Interviewer: A phenylalanine in a loop, between a histidine and a glutamate, stands out at this site on a ubiquitin-like domain-containing protein from Rotaria.

The target sequence is: MYFLVLFEPTGERIIYQNEKPSETVTVKDLLEWITDRFHFETGTGEIGNRRLSLLYDNTELQLHWFLRDINIRFGATVKCAVIEG

The starting nanobody, numbered sequentially rather than by an antibody scheme, is: QVQLQESGGGLVQAGGSLRLSCAASGRTSSIYSMGWFRQAPGKEREFVAAIRWSSGSTKYVDSVKGRFTISRDNSKNTVYLEMNSLKPEDTAVYYCGAFVYITDSSGNEVLELYWGQGTQVTVSS

Modelled complex:
Amino acid sequence: MYFLVLFEPTGERIIYQNEKPSETVTVKDLLEWITDRFHFETGTGEIGNRRLSLLYDNTELQLHWFLRDINIRFGATVKCAVIEG
Amino acid sequence: QVQLQESGGGLVQAGGSLRLSCAASGRTSSIYSMGWFRQAPGKEREFVAAIRWSSGSTKYVDSVKGRFTISRDNSKNTVYLEMNSLKPEDTAVYYCGAFVYITDSSGNEVLELYWGQGTQVTVSS
Repeated sequence: MYFLVLFEPTGERIIYQNEKPSETVTVKDLLEWITDRFHFETGTGEIGNRRLSLLYDNTELQLHWFLRDINIRFGATVKCAVIEG
Repeated sequence: QVQLQESGGGLVQAGGSLRLSCAASGRTSSIYSMGWFRQAPGKEREFVAAIRWSSGSTKYVDSVKGRFTISRDNSKNTVYLEMNSLKPEDTAVYYCGAFVYITDSSGNEVLELYWGQGTQVTVSS
């Protein structure tokens, strides 16, 4: 499985590549992998709830979905976005 | 909702030490990670350190490695930043941040980011 992750808060990009996609890898697992890798800049002092979401083909991916069932195209872009709660 | 309260900031001479604390309260049962960020005057908030709540795994920005230690106390929902060998460049407001899993109104799990109010750290030369 091979695709780009765009971390929208910073514009940074990283390649997600999983050579073992047969496991029960979820959208939640992907989001955790992303949050471990990006420096997150939030601007000046905003306080309040901010939801971090993954988007593919303009669809918000639900955390419980299995990554293999989403059919992410080879070399596609998945966006990690901050959405107001 | 989750509330974060920082404490332990202050004025210290270069080479000195401080320990910051951040206590989480409210709906804290699903904290994924907590961490520290800082903002110097006229600059954007930058990452300092984070700790994965379940595993205790840590990450640091390069400029603080070997000088700062993040730790946690799960029983108190509290994260700590032990800052040693402080430099004037470490002067900033330090913010606690937390990634927390919340169930939305539709019953779906989502990951939310919460911020504290900040605590001032000033390192004099």

How do they meet?

Designer: That residue is target Phe40. The binder's CDR3 loop runs past it and pairs backbone to backbone with target Arg50 and Leu52, while CDR1 and CDR2 face a helix bearing Glu32 and Asp36. All structures here are predicted, and the binding outcomes are computed from their interfaces, not measured. Each mutant is compared with the incumbent, the best design so far.

Interviewer: What does p.Tyr101Lys do in CDR3?

Designer: Predicted affinity decreases sharply. The tyrosine rests against target Lys28, Glu32 and Leu63 and hydrogen-bonds to Glu32. Lysine might pair with Glu32, but it lacks a ring and brings positive charge near Lys28. No reliable pose emerges.

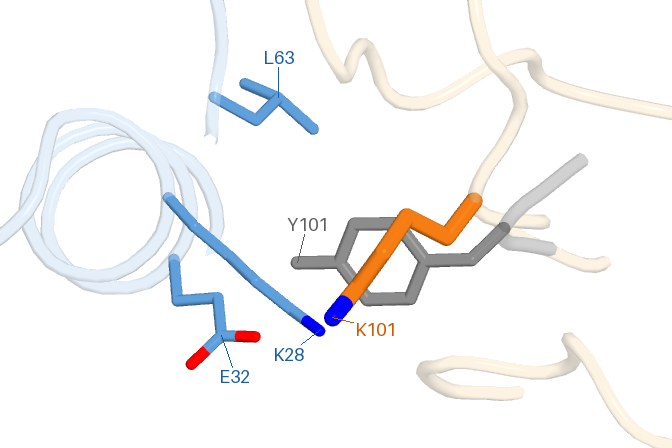
The p.Tyr101Lys mutant overlaid on the incumbent's pose, with the old side chain gray, the new one orange, and target Lys28, Glu32 and Leu63 blue. These views use one predicted model apiece and draw its polar contacts as dashes; a bond that most other predictions lack is treated as absent in the text.

Interviewer: And p.Tyr101Gln?

Designer: It is expected to be a much weaker binder, again without a dependable pose. Glutamine is neutral and can hydrogen-bond, so charge alone seems not to be the problem.

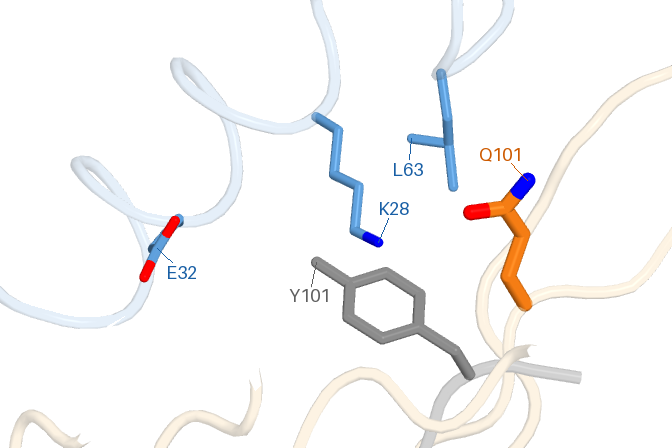
The p.Tyr101Gln change beside target Lys28, Glu32 and Leu63.

Interviewer: What about p.Tyr101Phe?

Designer: Predicted affinity is essentially unchanged. Phenylalanine gives up the hydrogen bond to target Glu32 but keeps the packing, suggesting that the ring matters more than the hydroxyl. The incumbent keeps its tyrosine.

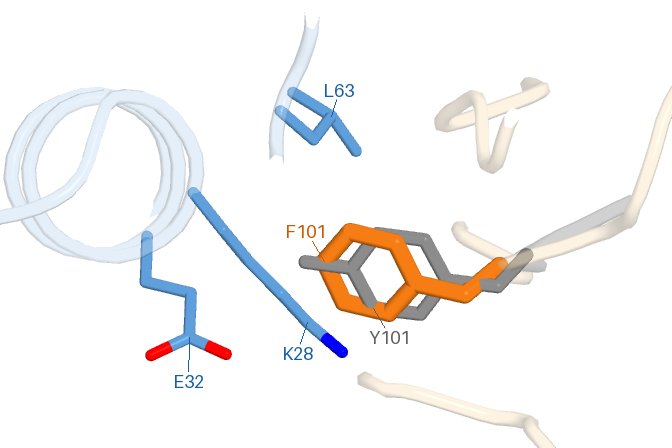
The p.Tyr101Phe change beside target Lys28, Glu32 and Leu63.

Interviewer: Further along CDR3, how does p.Leu113Asp fare?

Designer: Expect a far weaker binder. Leucine leans on target Phe40 while its backbone bonds to Arg50. Aspartate cannot be placed with confidence, plausibly because burying a charge there is costly.

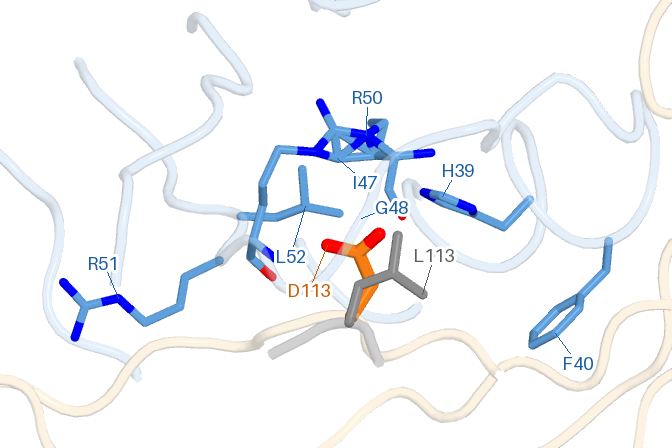
The p.Leu113Asp change amid target Phe40, Arg50 and Leu52.

Interviewer: What happens with p.Glu109Lys, in the same loop?

Designer: There is a large decrease in predicted affinity. The glutamate forms a salt bridge with target Lys28 and touches Leu63. Reversing the charge probably turns attraction into repulsion, and the pose becomes uncertain.

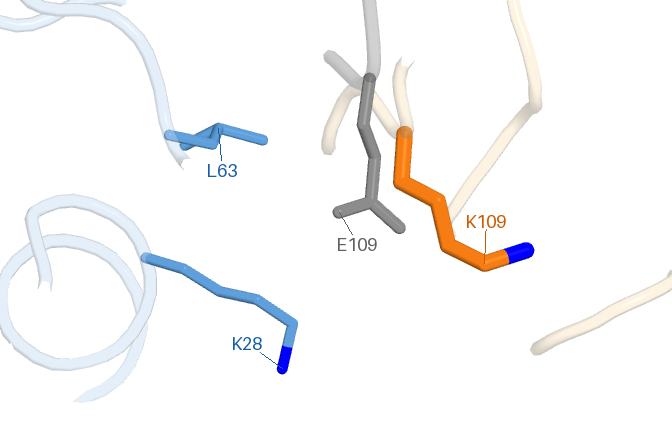
The p.Glu109Lys change near target Lys28 and Leu63.

Interviewer: And p.Ser33Thr, in CDR1?

Designer: Predicted affinity increases, making this the incumbent. Serine has no lasting target contact, whereas threonine reaches target Phe40, presumably helped by its extra methyl group. Binder Tyr32 also moves its hydrogen bond from target Asp36 to Thr35.

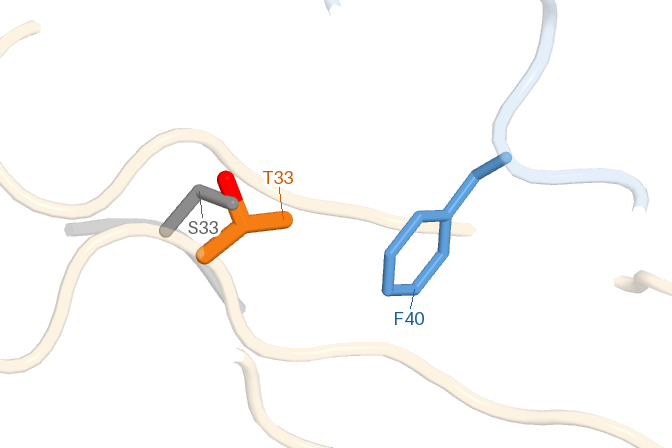
The p.Ser33Thr change next to target Phe40.

Interviewer: With Thr33 in place, what does p.Phe99Tyr do in CDR3?

Designer: This mutant is expected to be a stronger binder and takes over as incumbent. The ring still sits against target Phe40 and Leu52, and the added hydroxyl bonds to the backbone of Glu41. That may explain the gain, though the bond does not persist in later models.

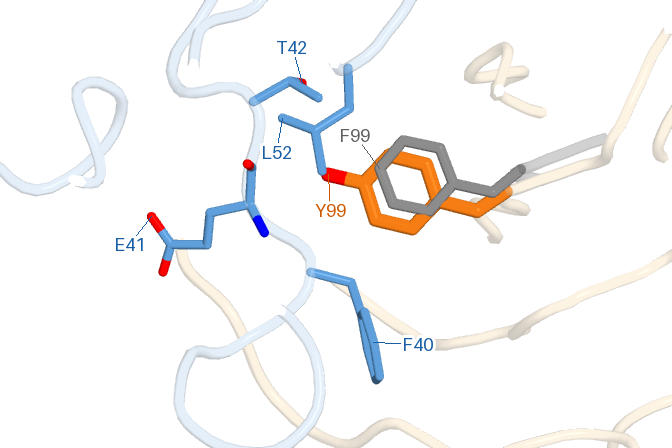
The p.Phe99Tyr change with target Phe40, Glu41, Thr42 and Leu52.

Interviewer: How about p.Gly35Phe in CDR1 with p.Ile102Val in CDR3?

Designer: Predicted affinity increases, and both changes carry forward. Neither position holds a steady target contact before or after. Binder Phe37 gains contact with target Thr42, while binder Ala50 leaves Phe40. The contacts don't explain the gain, and neither change can be credited alone.

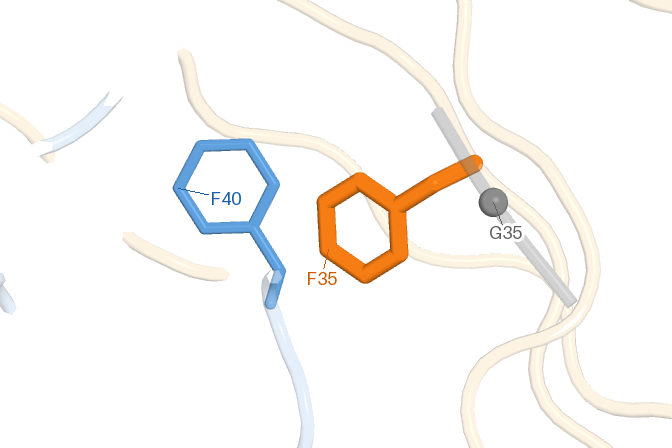
The p.Gly35Phe change with target Phe40.

Interviewer: Suppose p.Phe35Gly restores the glycine, alongside p.Tyr99Arg?

Designer: A weaker binder is expected. Position 35 still makes no steady contact. Arginine keeps target Phe40 and picks up Thr35 but loses Leu52. An aromatic ring may suit that hydrophobic spot better, although the reversion could also be responsible.

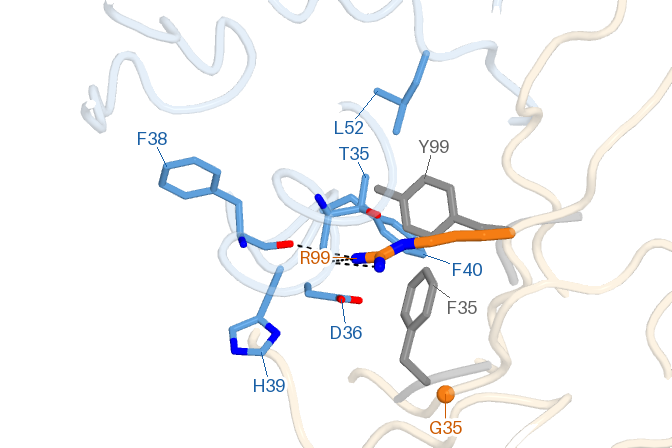
The p.Tyr99Arg and p.Phe35Gly changes near target Thr35, Phe40 and Leu52.

Interviewer: What comes of p.Asn108Tyr, in CDR3?

Designer: Predicted affinity decreases. In the incumbent, asparagine hydrogen-bonds to target Gln62. Tyrosine lies against His64 instead, apparently a poor trade for the polar link.

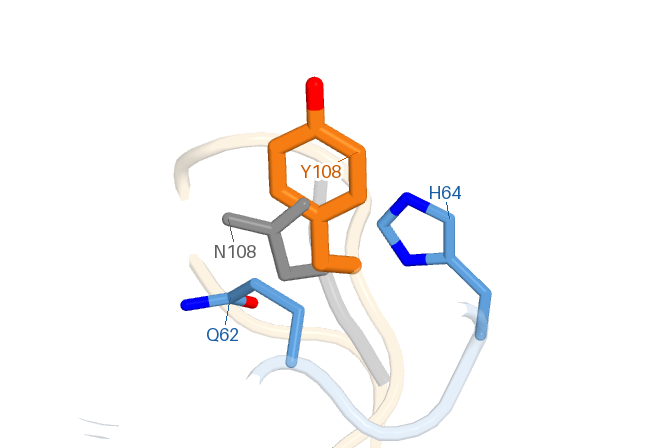
The p.Asn108Tyr change beside target Gln62 and His64.

Interviewer: In CDR2, what about p.Arg52Tyr with p.Lys59Arg?

Designer: The pair is expected to bind much more weakly. Arg52's salt bridge with target Asp36 gives way to a hydrogen bond and packing against Asp36 and Phe40. Lys59 only grazes target Thr35, and its replacement holds no steady contact. The binder also shifts. Losing the charge pair is a likely cause, but it isn't isolated.

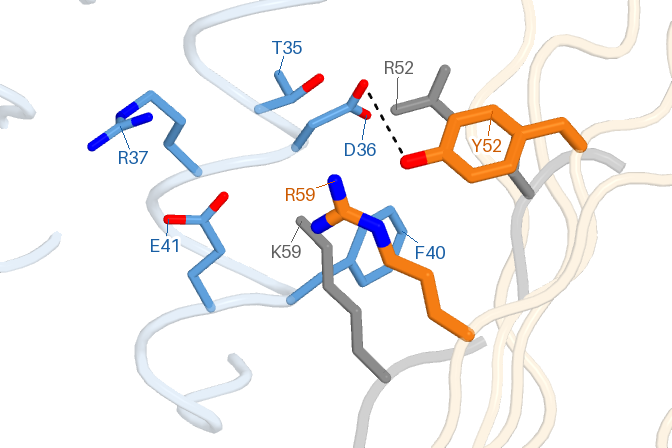
The p.Arg52Tyr and p.Lys59Arg changes near target Thr35, Asp36 and Phe40.

Interviewer: And p.Arg52His with p.Tyr114Asn, at the end of CDR3?

Designer: Here predicted affinity decreases. Histidine offers target Asp36 a hydrogen bond in place of the salt bridge, while asparagine touches target Asn49 as tyrosine does. This too suggests that Asp36 prefers a charged partner, though the smaller residue at 114 may contribute.

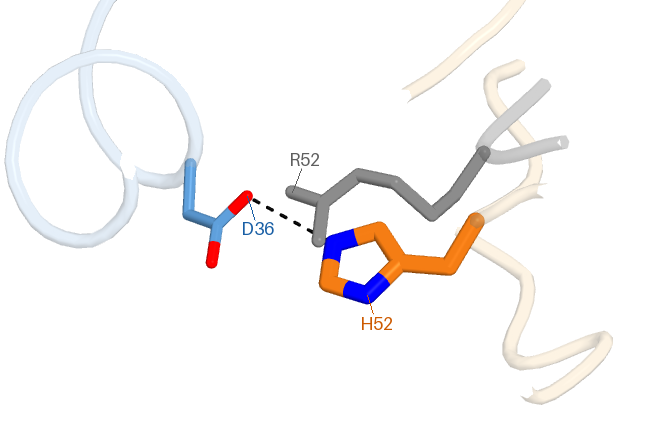
The p.Arg52His change facing target Asp36.

Interviewer: How does p.Leu113Ala compare?

Designer: It is expected to be a weaker binder. In the current incumbent, leucine's only steady contact is the backbone bond to target Arg50. Alanine keeps that and even touches Phe40, but the pose shifts. Leucine's bulk may help seat the loop, though the contacts don't settle it.

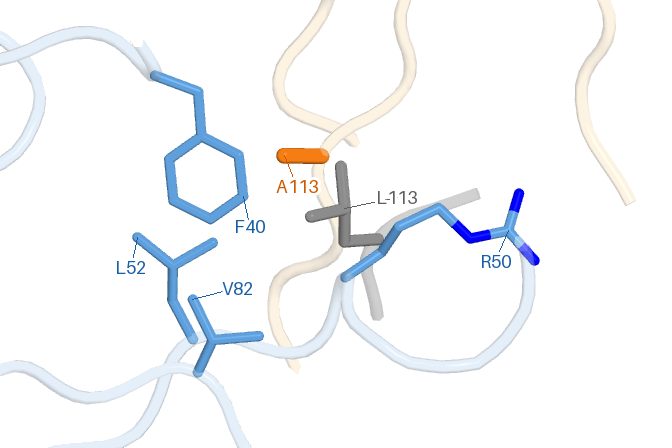
The p.Leu113Ala change among target Phe40, Arg50, Leu52 and Val82.

Interviewer: What if p.Leu111Met accompanies p.Leu113Ser?

Designer: Predicted affinity decreases, although both backbone pairings survive. Leu111 nestles against target Leu31 and Leu52, and methionine keeps only the packing on Leu31. Serine adds hydrogen bonds to target Glu41 and the Arg50 backbone. These seem not to repay the lost hydrophobic fit, but either change could be responsible.

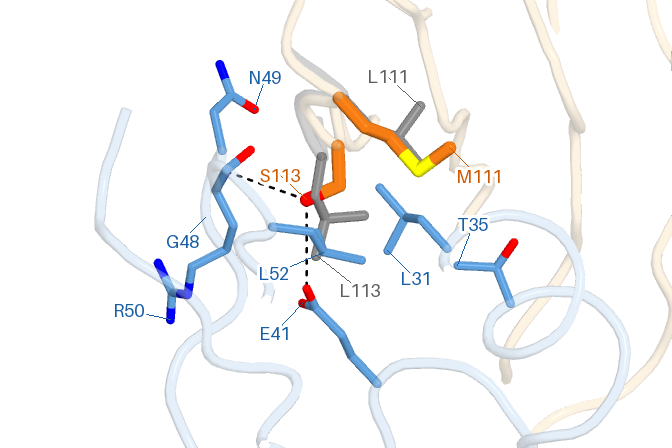
The p.Leu111Met and p.Leu113Ser changes with target Leu31, Glu41, Arg50 and Leu52.

Interviewer: And p.Glu109Arg with p.Leu111Ala?

Designer: A much weaker binder is predicted, with no trustworthy pose. Arginine sets a positive charge where glutamate pairs with target Lys28, echoing the lysine mutant. Alanine removes most of the side chain that meets Leu31 and Leu52. Their effects can't be separated.

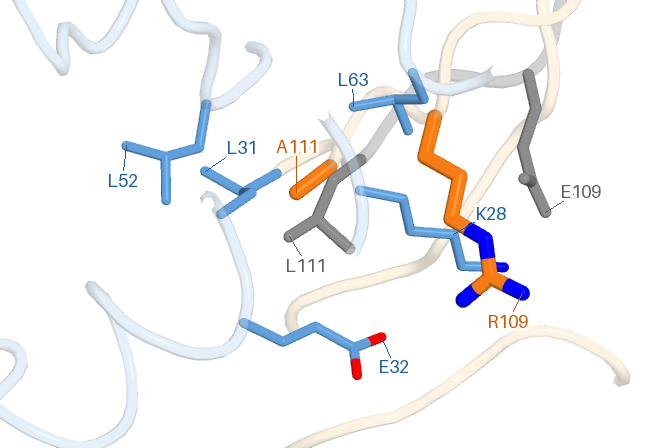
The p.Glu109Arg and p.Leu111Ala changes overlaid on the incumbent's pose, near target Lys28, Leu31 and Leu52.

Interviewer: How does p.Tyr32Lys in CDR1 fare with p.Leu113Asp?

Designer: Predicted affinity decreases steeply, and the placement is unreliable. Binder Tyr32 lies against target Glu32 and bonds to Thr35, while Leu113 pairs with Arg50. Aspartate at 113 is already very damaging alone in the starting design, so this says little about the lysine.

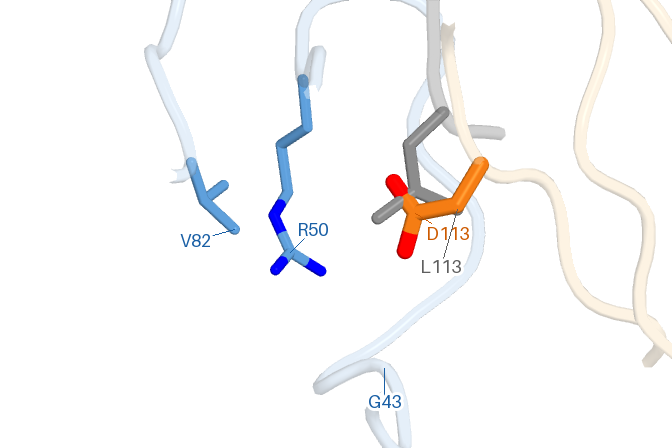
The p.Leu113Asp change near target Gly43, Arg50 and Val82.

Interviewer: What does p.Leu111Pro do?

Designer: It is expected to be a far weaker binder, and no convincing pose forms. Proline lacks the amide hydrogen used in strand pairing and constrains the backbone, so it probably disrupts both the bond to target Leu52 and the packing on Leu31 and Leu52.

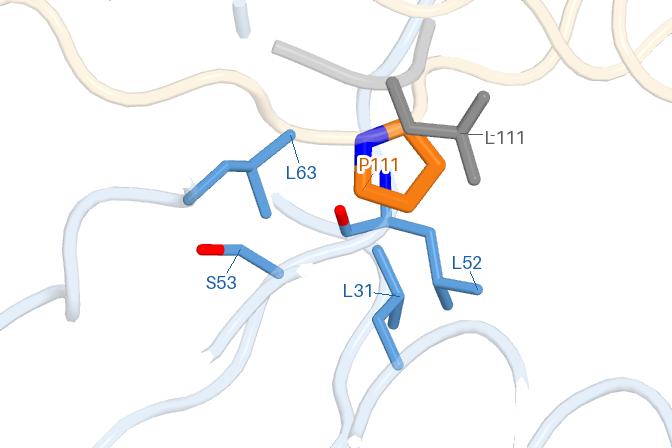
The p.Leu111Pro mutant overlaid on the incumbent's pose, with target Leu31, Leu52, Ser53 and Leu63.

Interviewer: And p.Tyr101Arg?

Designer: The decrease in predicted affinity is large, and the pose is undetermined. Arginine could in principle reach target Glu32, but its flat, charged tip seems no substitute for an aromatic ring against Lys28 and Leu63.

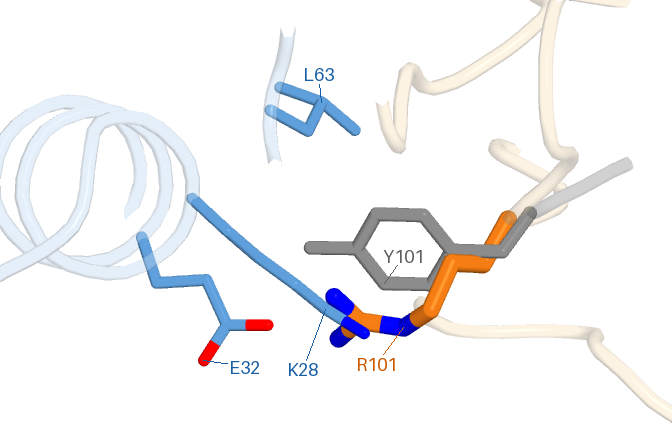
The p.Tyr101Arg mutant overlaid on the incumbent's pose, beside target Lys28, Glu32 and Leu63.

Interviewer: What about p.Tyr32Arg with p.Tyr101Ile?

Designer: Expect a much weaker binder, lacking a credible pose. Both tyrosines meet the target helix around Glu32, and both rings are gone. The result fits an aromatic preference at 101, but the arginine prevents a clean reading of isoleucine.

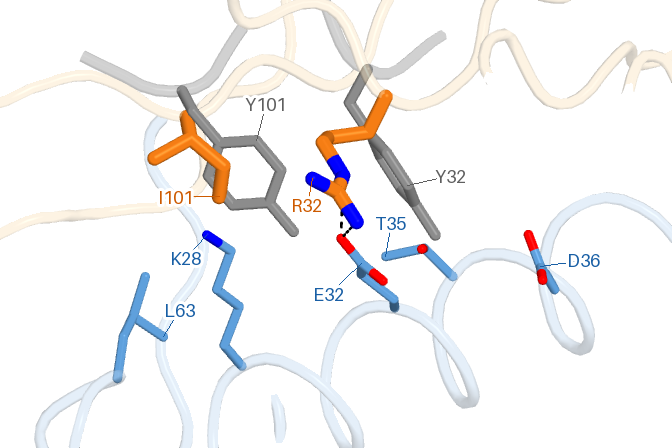
The p.Tyr32Arg and p.Tyr101Ile changes facing target Lys28, Glu32, Thr35, Asp36 and Leu63.

Interviewer: Which design comes out best overall?

Designer: The incumbent carrying p.Ser33Thr, p.Gly35Phe, p.Phe99Tyr and p.Ile102Val. Its modelled interface is confident, and it is expected to be a much stronger binder than the start.

Its sequence is: QVQLQESGGGLVQAGGSLRLSCAASGRTSSIYTMFWFRQAPGKEREFVAAIRWSSGSTKYVDSVKGRFTISRDNSKNTVYLEMNSLKPEDTAVYYCGAYVYVTDSSGNEVLELYWGQGTQVTVSS

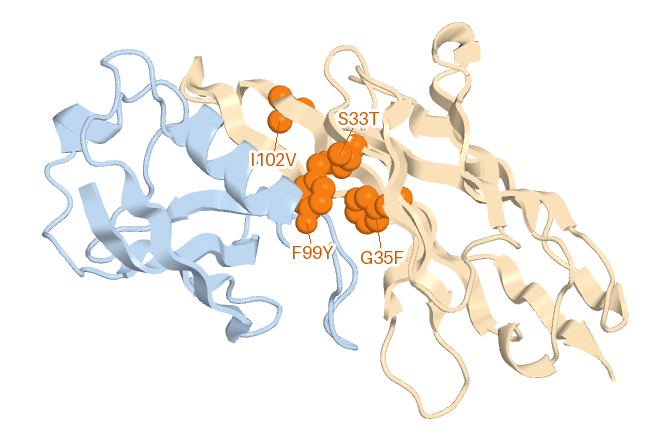
The final complex, with the target pale blue, the binder pale orange, and side chains that differ from the start as orange spheres.

Interviewer: So what does this target want from a binder?

Designer: The predictions favor a CDR3 that pairs with the backbone of target Arg50 and Leu52, with leucines at binder positions 111 and 113. They favor an aromatic ring at 101 against target Lys28 and Leu63, and Thr33 and Tyr99 against target Phe40. Around that core, they prefer binder Glu109 opposite target Lys28, Asn108 opposite Gln62 and, less certainly, Arg52 opposite Asp36. Binder Phe35 and Val102 help as a pair, for unclear reasons.

They disfavor losing the ring at 101, positive charge at 109, proline at 111, and small or acidic residues at 113. Every mutant that adds a positive charge has lower predicted affinity, so the target's acidic helix is no invitation to trade packing for charge.